Interviewer: The target is cell division protein ZapA from Nitrososphaerota, possibly a single domain of it: MIIQEITVNGKKFNLRLADQSIMEARRLKALYNAAYEDPESFEEVSSAISNTINQLATYVEPEVSDSDLDGVIQAIMKVVEEKSKEVAELKKPETSEKLRKEPGKAHKTRKKSKK

The starting nanobody, numbered sequentially along its chain, is: QVQLVESGGGLVQPGGSLRLSCAASGFTVSSTSMTWVRQAPGKGPEWIATISRDGSADYDDSTKGRFTISRDNAKNTLYLQMTSLKPEDTALYYCAKFDFTLIDDSWHVPFYRGPGTQVTVSS

Co-folded model of the target and the binder:
């Protein structure tokens, strides 16, 4: 769970983002990309965006007003994007950066994709 | 009635610069986040940048440092300043916004965009 304070329009909001919330924020980014295309799918995409935003808003305290919602949603997406980059860095296959003190026979790195 | 009309596109050489404009009517550009998007032939749409209500900006990594989103609230106009243009930047560029309306405790989020302005980067 991510717990983070954000400031939107001079007001403070607390985000409580569980793994499901993070998945919904990523889905919202995909839905925004779909909405940028021609409007042939607009009705379904717009409905999906609305449903996703209603879910995301429940993870924010205090309740978000009309004038603050846009900024709060953008802040949520930014937080999730930053967290996703951190997770991607941790998933890189590295056995430890500090254990290569000796240039002897390294652990058989099958690939150069270490550190 | 919400309207967005882009302008400022054209043919430019690699390394050149352009400033795109998005004239808005029916709402105030500072009342909502505003976004620039582009679509090249044979590719899907690509988000470029968003400027939030408070004026803070966020950029896609591919254009970060070369493109700058801004607005002029007195003219109700959104801008995209592009520099160090590359052939890969050739695309139709749109400005866009989502609107946020609360009806019976449920958010309704319609989407608006303009017709776009063509940017072509070629020798």
């Amino acid at each position: 769970m991510i717990i983070q304070e954000i400031t939107v329009n001079g007001k403070k909001f607390n985000l409580r983002l569980a793994d499901q919330s993070i998945m919904e924020a990523r889905r919202l980014k995909a839905l925004y990309n779909a909405a940028y295309e021609d409007p042939e799918s607009f009705e379904e995409v717009s409905s999906a965006i609305s449903n996703t935003i209603n879910q995301l808003a429940t993870y924010v305290e205090p309740e978000v007003s009309d004038s603050d919602l846009d900024g709060v949603i953008q802040a949520i997406m930014k937080v999730v994007e930053e967290k996703s980059k951190e997770v991607a860095e941790l998933k890189k296959p590295e056995t430890s950066e500090k254990l290569r003190k000796e240039p002897g026979k390294a652990h058989k790195t099958r690939k150069k994709s270490k550190k | 009635q919400v309207q967005l009309v882009e302008s400022g596109g054209g043919l430019v050489q690699p390394g050149g610069s352009l400033r795109l404009s998005c004239a808005a009517s029916g709402f105030t550009v500072s009342s909502t986040s505003m976004t620039w998007v582009r679509q090249a032939p044979g590719k899907g749409p690509e988000w470029i940048a968003t400027i939030s209500r408070d004026g803070s900006a966020d950029y896609d990594d591919s254009t970060k440092g070369r493109f700058t989103i801004s607005r002029d609230n007195a003219k109700n106009t959104l801008y995209l300043q592009m520099t160090s243009l590359k052939p890969e930047d050739t695309a139709l560029y749109y400005c866009a916004k989502f609107d946020f309306t609360l009806i019976d405790d449920s958010w309704h989020v319609p989407f608006y965009r303009g017709p776009g302005t063509q940017v072509t980067v070629s020798s």

Every structure and binding outcome here is computed rather than measured.

The first variant is Asp58Tyr, in the binder's CDR2, where the aspartate has no steady contact with the target. What happens?

Designer: It is predicted to bind far worse. The variant cannot be placed reliably on the target, so there are no contacts to explain the loss.

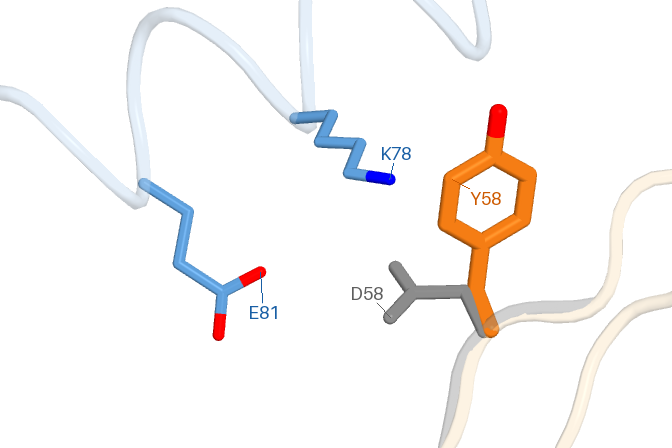
Asp58Tyr, laid onto the earlier pose, with the old side chain gray, the new one orange, and target Lys78 and Glu81 blue. Throughout, dashed lines are the polar contacts of just the one model drawn; some don't hold up in repeat predictions, and the text doesn't count them.

Interviewer: In CDR3, the binder's Pro110 just grazes target Phe42 and Ser46. What about Pro110Glu?

Designer: That is predicted to be very helpful, and it becomes the baseline. The glutamate only brushes Phe42, but contacts rearrange elsewhere, with binder Gln39 gaining a hydrogen bond to target Glu37. Removing proline's backbone constraint may let the loop settle better.

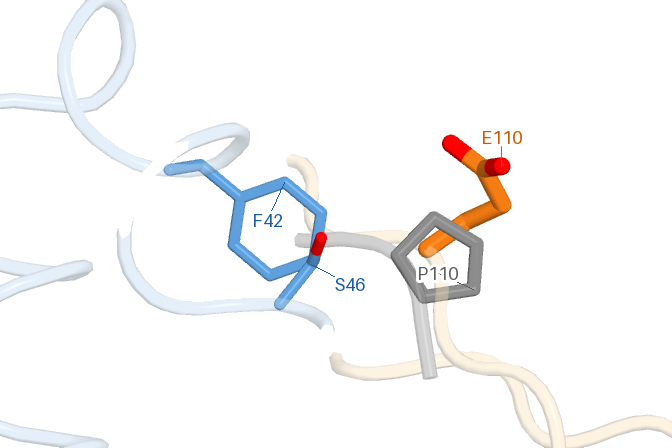
Pro110Glu beside target Phe42 and Ser46.

Interviewer: On this baseline, binder Asp58 rests against target Lys78 and forms a salt bridge with it. How does Asp58Tyr fare here?

Designer: It is predicted to bind worse, so aspartate stays. Tyrosine hardly reaches Lys78, which suggests that a bulky ring engages this lysine less well than a smaller polar side chain.

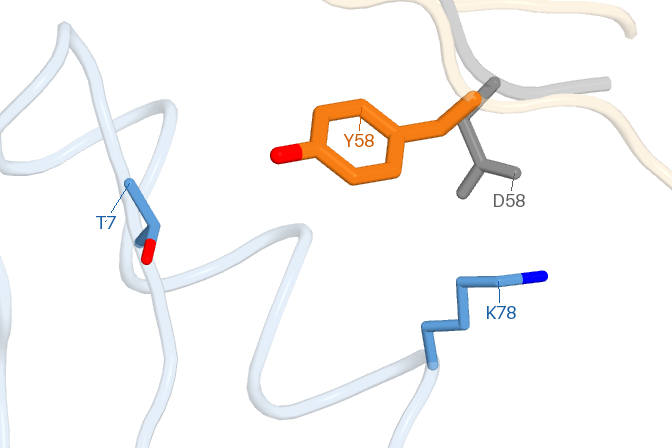
Asp58Tyr with target Thr7 and Lys78.

Interviewer: Val109, in CDR3, sits against the target's Phe42, Ser46 and Ile49. What does Val109Phe do?

Designer: The substitution is predicted to be very harmful. Phenylalanine contacts target Tyr32, Phe42 and Ile49, and its backbone hydrogen-bonds to Ser50. However, packing is lost between binder Ser33 and target Asp70, and between binder Arg53 and target Asn9. The larger ring probably fits at the expense of the other loops.

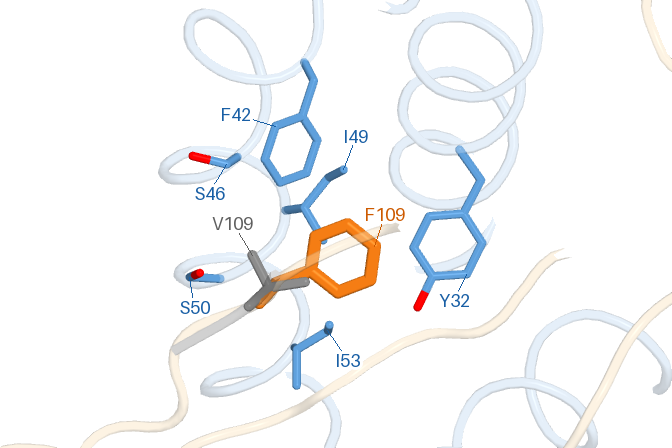
Val109Phe among target Tyr32, Phe42, Ser46, Ile49, Ser50 and Ile53.

Interviewer: And Leu102Tyr, where the CDR3 leucine skims target Asp66?

Designer: It is predicted to be harmless, with no real gain, so the baseline keeps leucine. Tyrosine makes the same glancing contact, suggesting a peripheral position with room to spare.

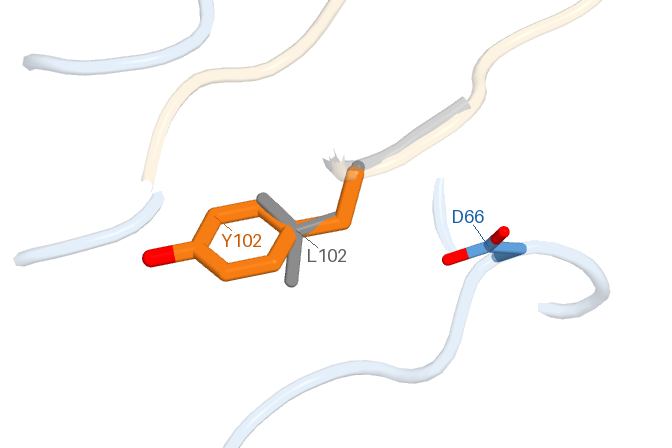
Leu102Tyr near target Asp66.

Interviewer: Arg53, in CDR2, touches target Asn9 and Ser67, hydrogen-bonds to the Ser67 backbone and forms a salt bridge with Asp68. It also lies near the target's positively charged Lys11. How does Arg53Thr compare?

Designer: This variant is predicted to bind worse. Threonine hydrogen-bonds to Asn9 but gives up Ser67 and Asp68. Arginine's reach and charge seem to outweigh any repulsion from Lys11.

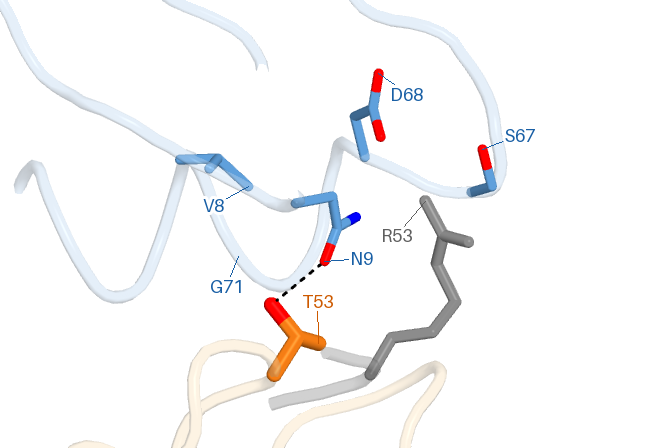
Arg53Thr with target Asn9, Ser67 and Asp68.

Interviewer: Thr35, in CDR1, makes faint contact with target Tyr36. What comes of Thr35Val?

Designer: It is predicted to bind much worse. Valine lies more snugly against Tyr36, but binder Arg53 loses its salt bridge to target Asp68, and binder Ser33 its packing against target Asp70. Since valine and threonine are similar in shape, the hydroxyl may help seat the binder.

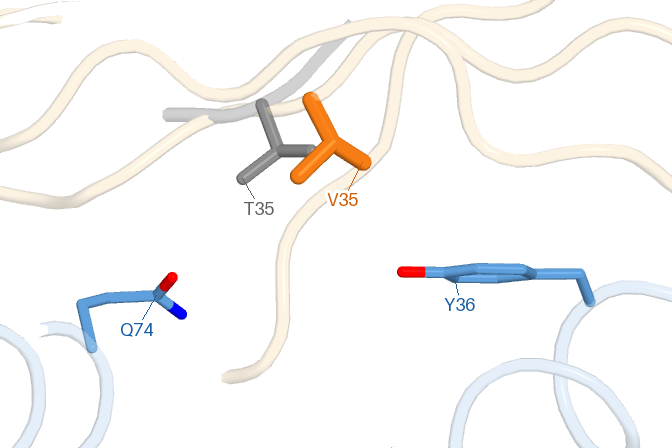
Thr35Val beside target Tyr36 and Gln74.

Interviewer: What about Thr101Ser, at a CDR3 position that brushes target Asp66?

Designer: That is predicted to be harmful. Serine has no consistent target contact, and binder Asp54 loses its backbone hydrogen bond to target Asn9. Threonine's branched side chain may help hold the loop in shape.

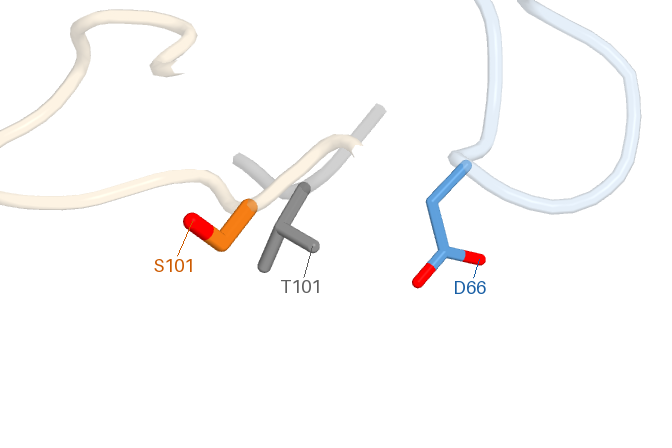
Thr101Ser near target Asp66.

Interviewer: Ser52, in CDR2, only lightly touches target Asn9. What does Ser52Ile do?

Designer: It is predicted to bind better, and it joins Pro110Glu in the baseline. Isoleucine nestles against target Gly71 and Gln74, while binder Asp58 gains a hydrogen bond to Gln74. Glycine leaves open space on a helix surface, which the larger hydrophobic side chain plausibly fills.

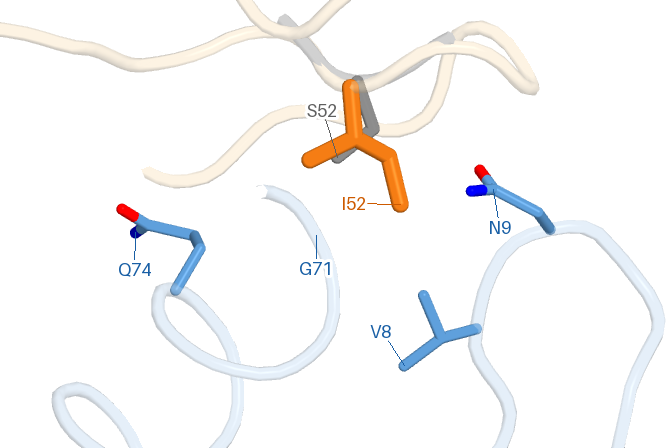
Ser52Ile among target Val8, Asn9, Gly71 and Gln74.

Interviewer: Binder Thr101 still grazes target Asp66. How does Thr101Arg fare?

Designer: Arginine is predicted to be harmful there. Despite its opposite charge, it only skims Asp66 and forms no salt bridge. The contacts don't explain the loss, though a shaping role for threonine would fit both replacements.

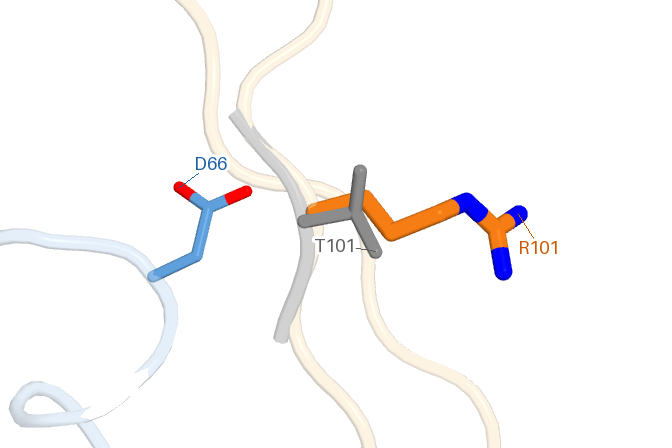
Thr101Arg near target Asp66.

Interviewer: Asp54, in CDR2, lies against target Asn9, with hydrogen bonds through its own backbone and to the asparagine's backbone. What happens with Asp54Leu?

Designer: The variant is predicted to bind worse. Leucine keeps the packing and its own backbone bond, but its side chain cannot hydrogen-bond to Asn9. The bond from binder Asp58 to target Gln74 also disappears. The Asn9 loop appears to prefer a polar partner.

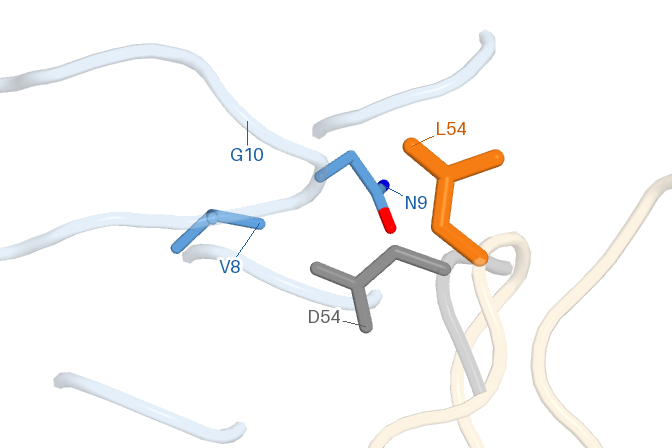
Asp54Leu beside target Val8, Asn9 and Gly10.

Interviewer: With Ile52 beside it, binder Arg53 still engages target Asn9, Asp68 and the Ser67 backbone. What does Arg53Thr do in this setting?

Designer: Here it is predicted to be very harmful. Threonine makes only marginal contact with target Asn9 and Gly71, the binder shifts, and its Gln39 loses the bond to target Glu37. Arginine likely helps fix the whole binder's orientation.

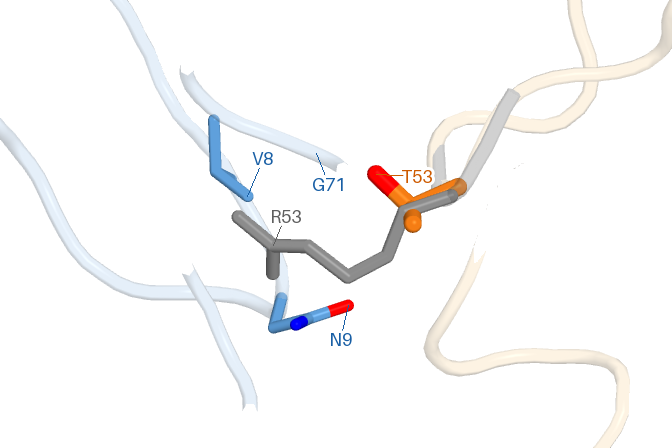
Arg53Thr, with the old binder laid onto the new pose, near target Val8, Asn9 and Gly71.

Interviewer: Phe98, in CDR3, contacts the target's Tyr32, Ala35, Tyr36 and Phe42. And Phe98Leu?

Designer: It is predicted to bind far worse. Of those partners, leucine retains only Tyr32, and the binder moves on the target. This largely aromatic patch seems to need a broad, flat ring, with hydrophobicity alone falling short.

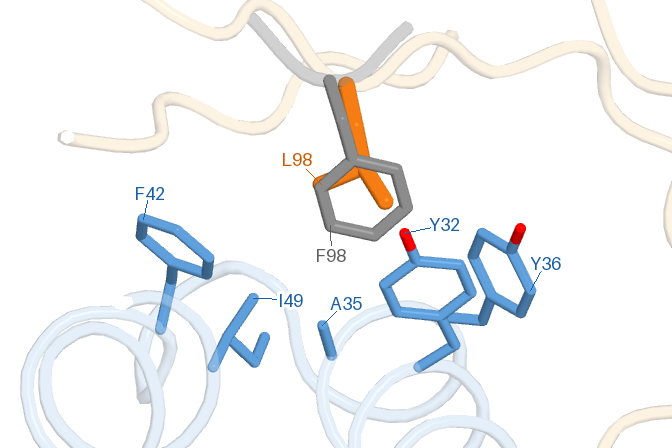
Phe98Leu among target Tyr32, Ala35, Tyr36, Phe42 and Ile49.

Interviewer: How about Arg53Ser, at the binder arginine that links target Asn9, Ser67 and Asp68?

Designer: That variant is predicted to bind much worse. Serine hydrogen-bonds to Asn9, but the Ser67 bond and Asp68 salt bridge vanish, and the binder repositions. Like threonine, it presumably lacks the length and charge to connect these target loops.

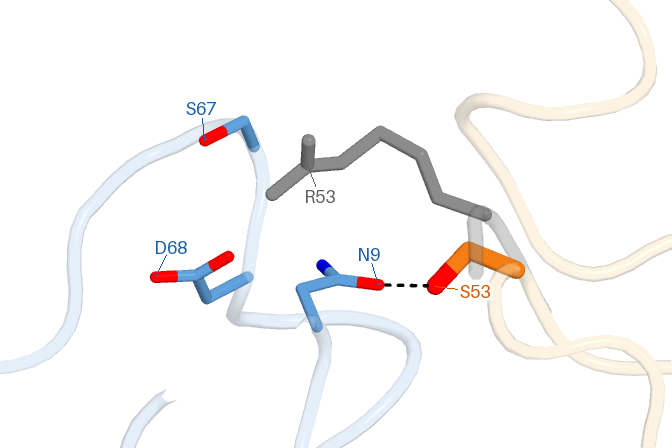
Arg53Ser with target Asn9, Ser67 and Asp68.

Interviewer: Ser33, in CDR1, sits against target Asp70 and hydrogen-bonds to it through both backbone and side chain. What follows from Ser33Glu?

Designer: The substitution is predicted to be very harmful. Glutamate leaves Asp70 and hydrogen-bonds to target Tyr36 as the binder shifts. A longer, negatively charged side chain is probably both crowded and repelled beside the aspartate.

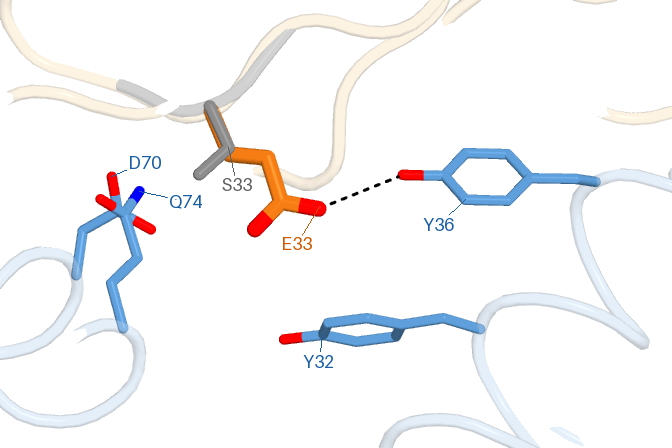
Ser33Glu, with the old binder laid onto the new pose, near target Tyr32, Tyr36, Asp70 and Gln74.

Interviewer: Binder Glu110 has just a light contact with target Phe42. What does Glu110Gly do?

Designer: It is predicted to be harmless, leaving things about level, and glutamate stays. Glycine brushes Phe42 too. This supports the inference that the earlier gain comes from removing proline and owes little to glutamate's side chain.

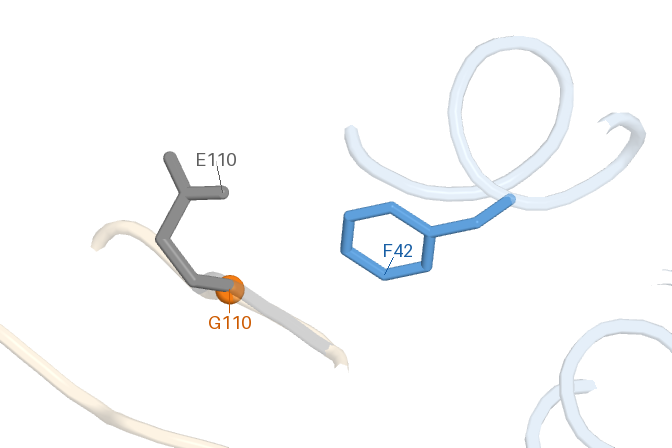
Glu110Gly beside target Phe42.

Interviewer: Binder Asp58 now hydrogen-bonds to target Gln74 alongside its salt bridge with Lys78. How does Asp58Gln compare?

Designer: It is predicted to bind about as well, so the baseline is unchanged. Glutamine keeps the Gln74 hydrogen bond and lies against both residues, while binder Thr50 gains a bond to Gln74. The salt bridge therefore looks replaceable by other polar contacts.

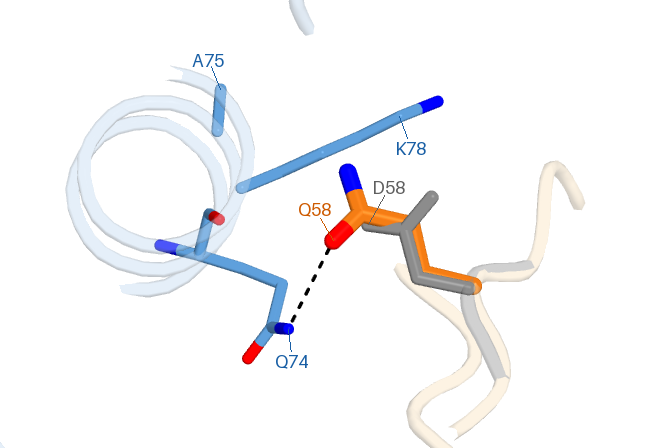
Asp58Gln with target Gln74, Ala75 and Lys78.

Interviewer: Which design comes out best overall?

Designer: The one carrying Pro110Glu and Ser52Ile, which has a confidently modelled interface and is predicted to bind far better than the start: QVQLVESGGGLVQPGGSLRLSCAASGFTVSSTSMTWVRQAPGKGPEWIATIIRDGSADYDDSTKGRFTISRDNAKNTLYLQMTSLKPEDTALYYCAKFDFTLIDDSWHVEFYRGPGTQVTVSS

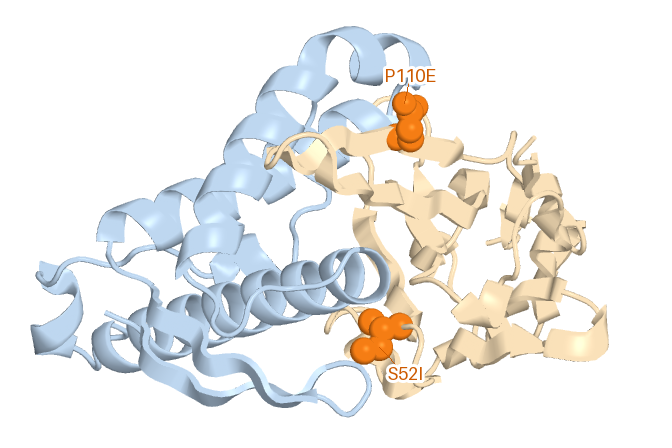
The whole final complex, with the target pale blue, the binder pale orange, and the Ser52Ile and Pro110Glu side chains as orange spheres.

Interviewer: What does this target want from a binder?

Designer: The predictions favor hydrophobic cover over its helices. Binder Phe98 and Phe111 meet the patch around target Tyr36 and Phe42, with framework Val37, Pro45 and Tyr94 also against Tyr36. Binder Phe100 and Trp107 cover target Ile53 and Leu69. Of these binder residues, only Phe98 is tested by substitution, and its ring is preferred. Size matters too: compact valine suits binder position 109, while isoleucine at 52 suits the space by target Gly71.

Along the target's loops, they favor specific polar partners: the binder's small Ser33 for Asp70, its long, positive Arg53 for Ser67 and Asp68, and its Asp54 for Asn9. They also favor threonine at binder positions 35 and 101, and accept aspartate or glutamine at 58.

In the binder, they argue against proline at 110, aromatic bulk at 58 or 109, a short side chain at 53, negative charge at 33, and hydrophobic replacements at 35 or 54.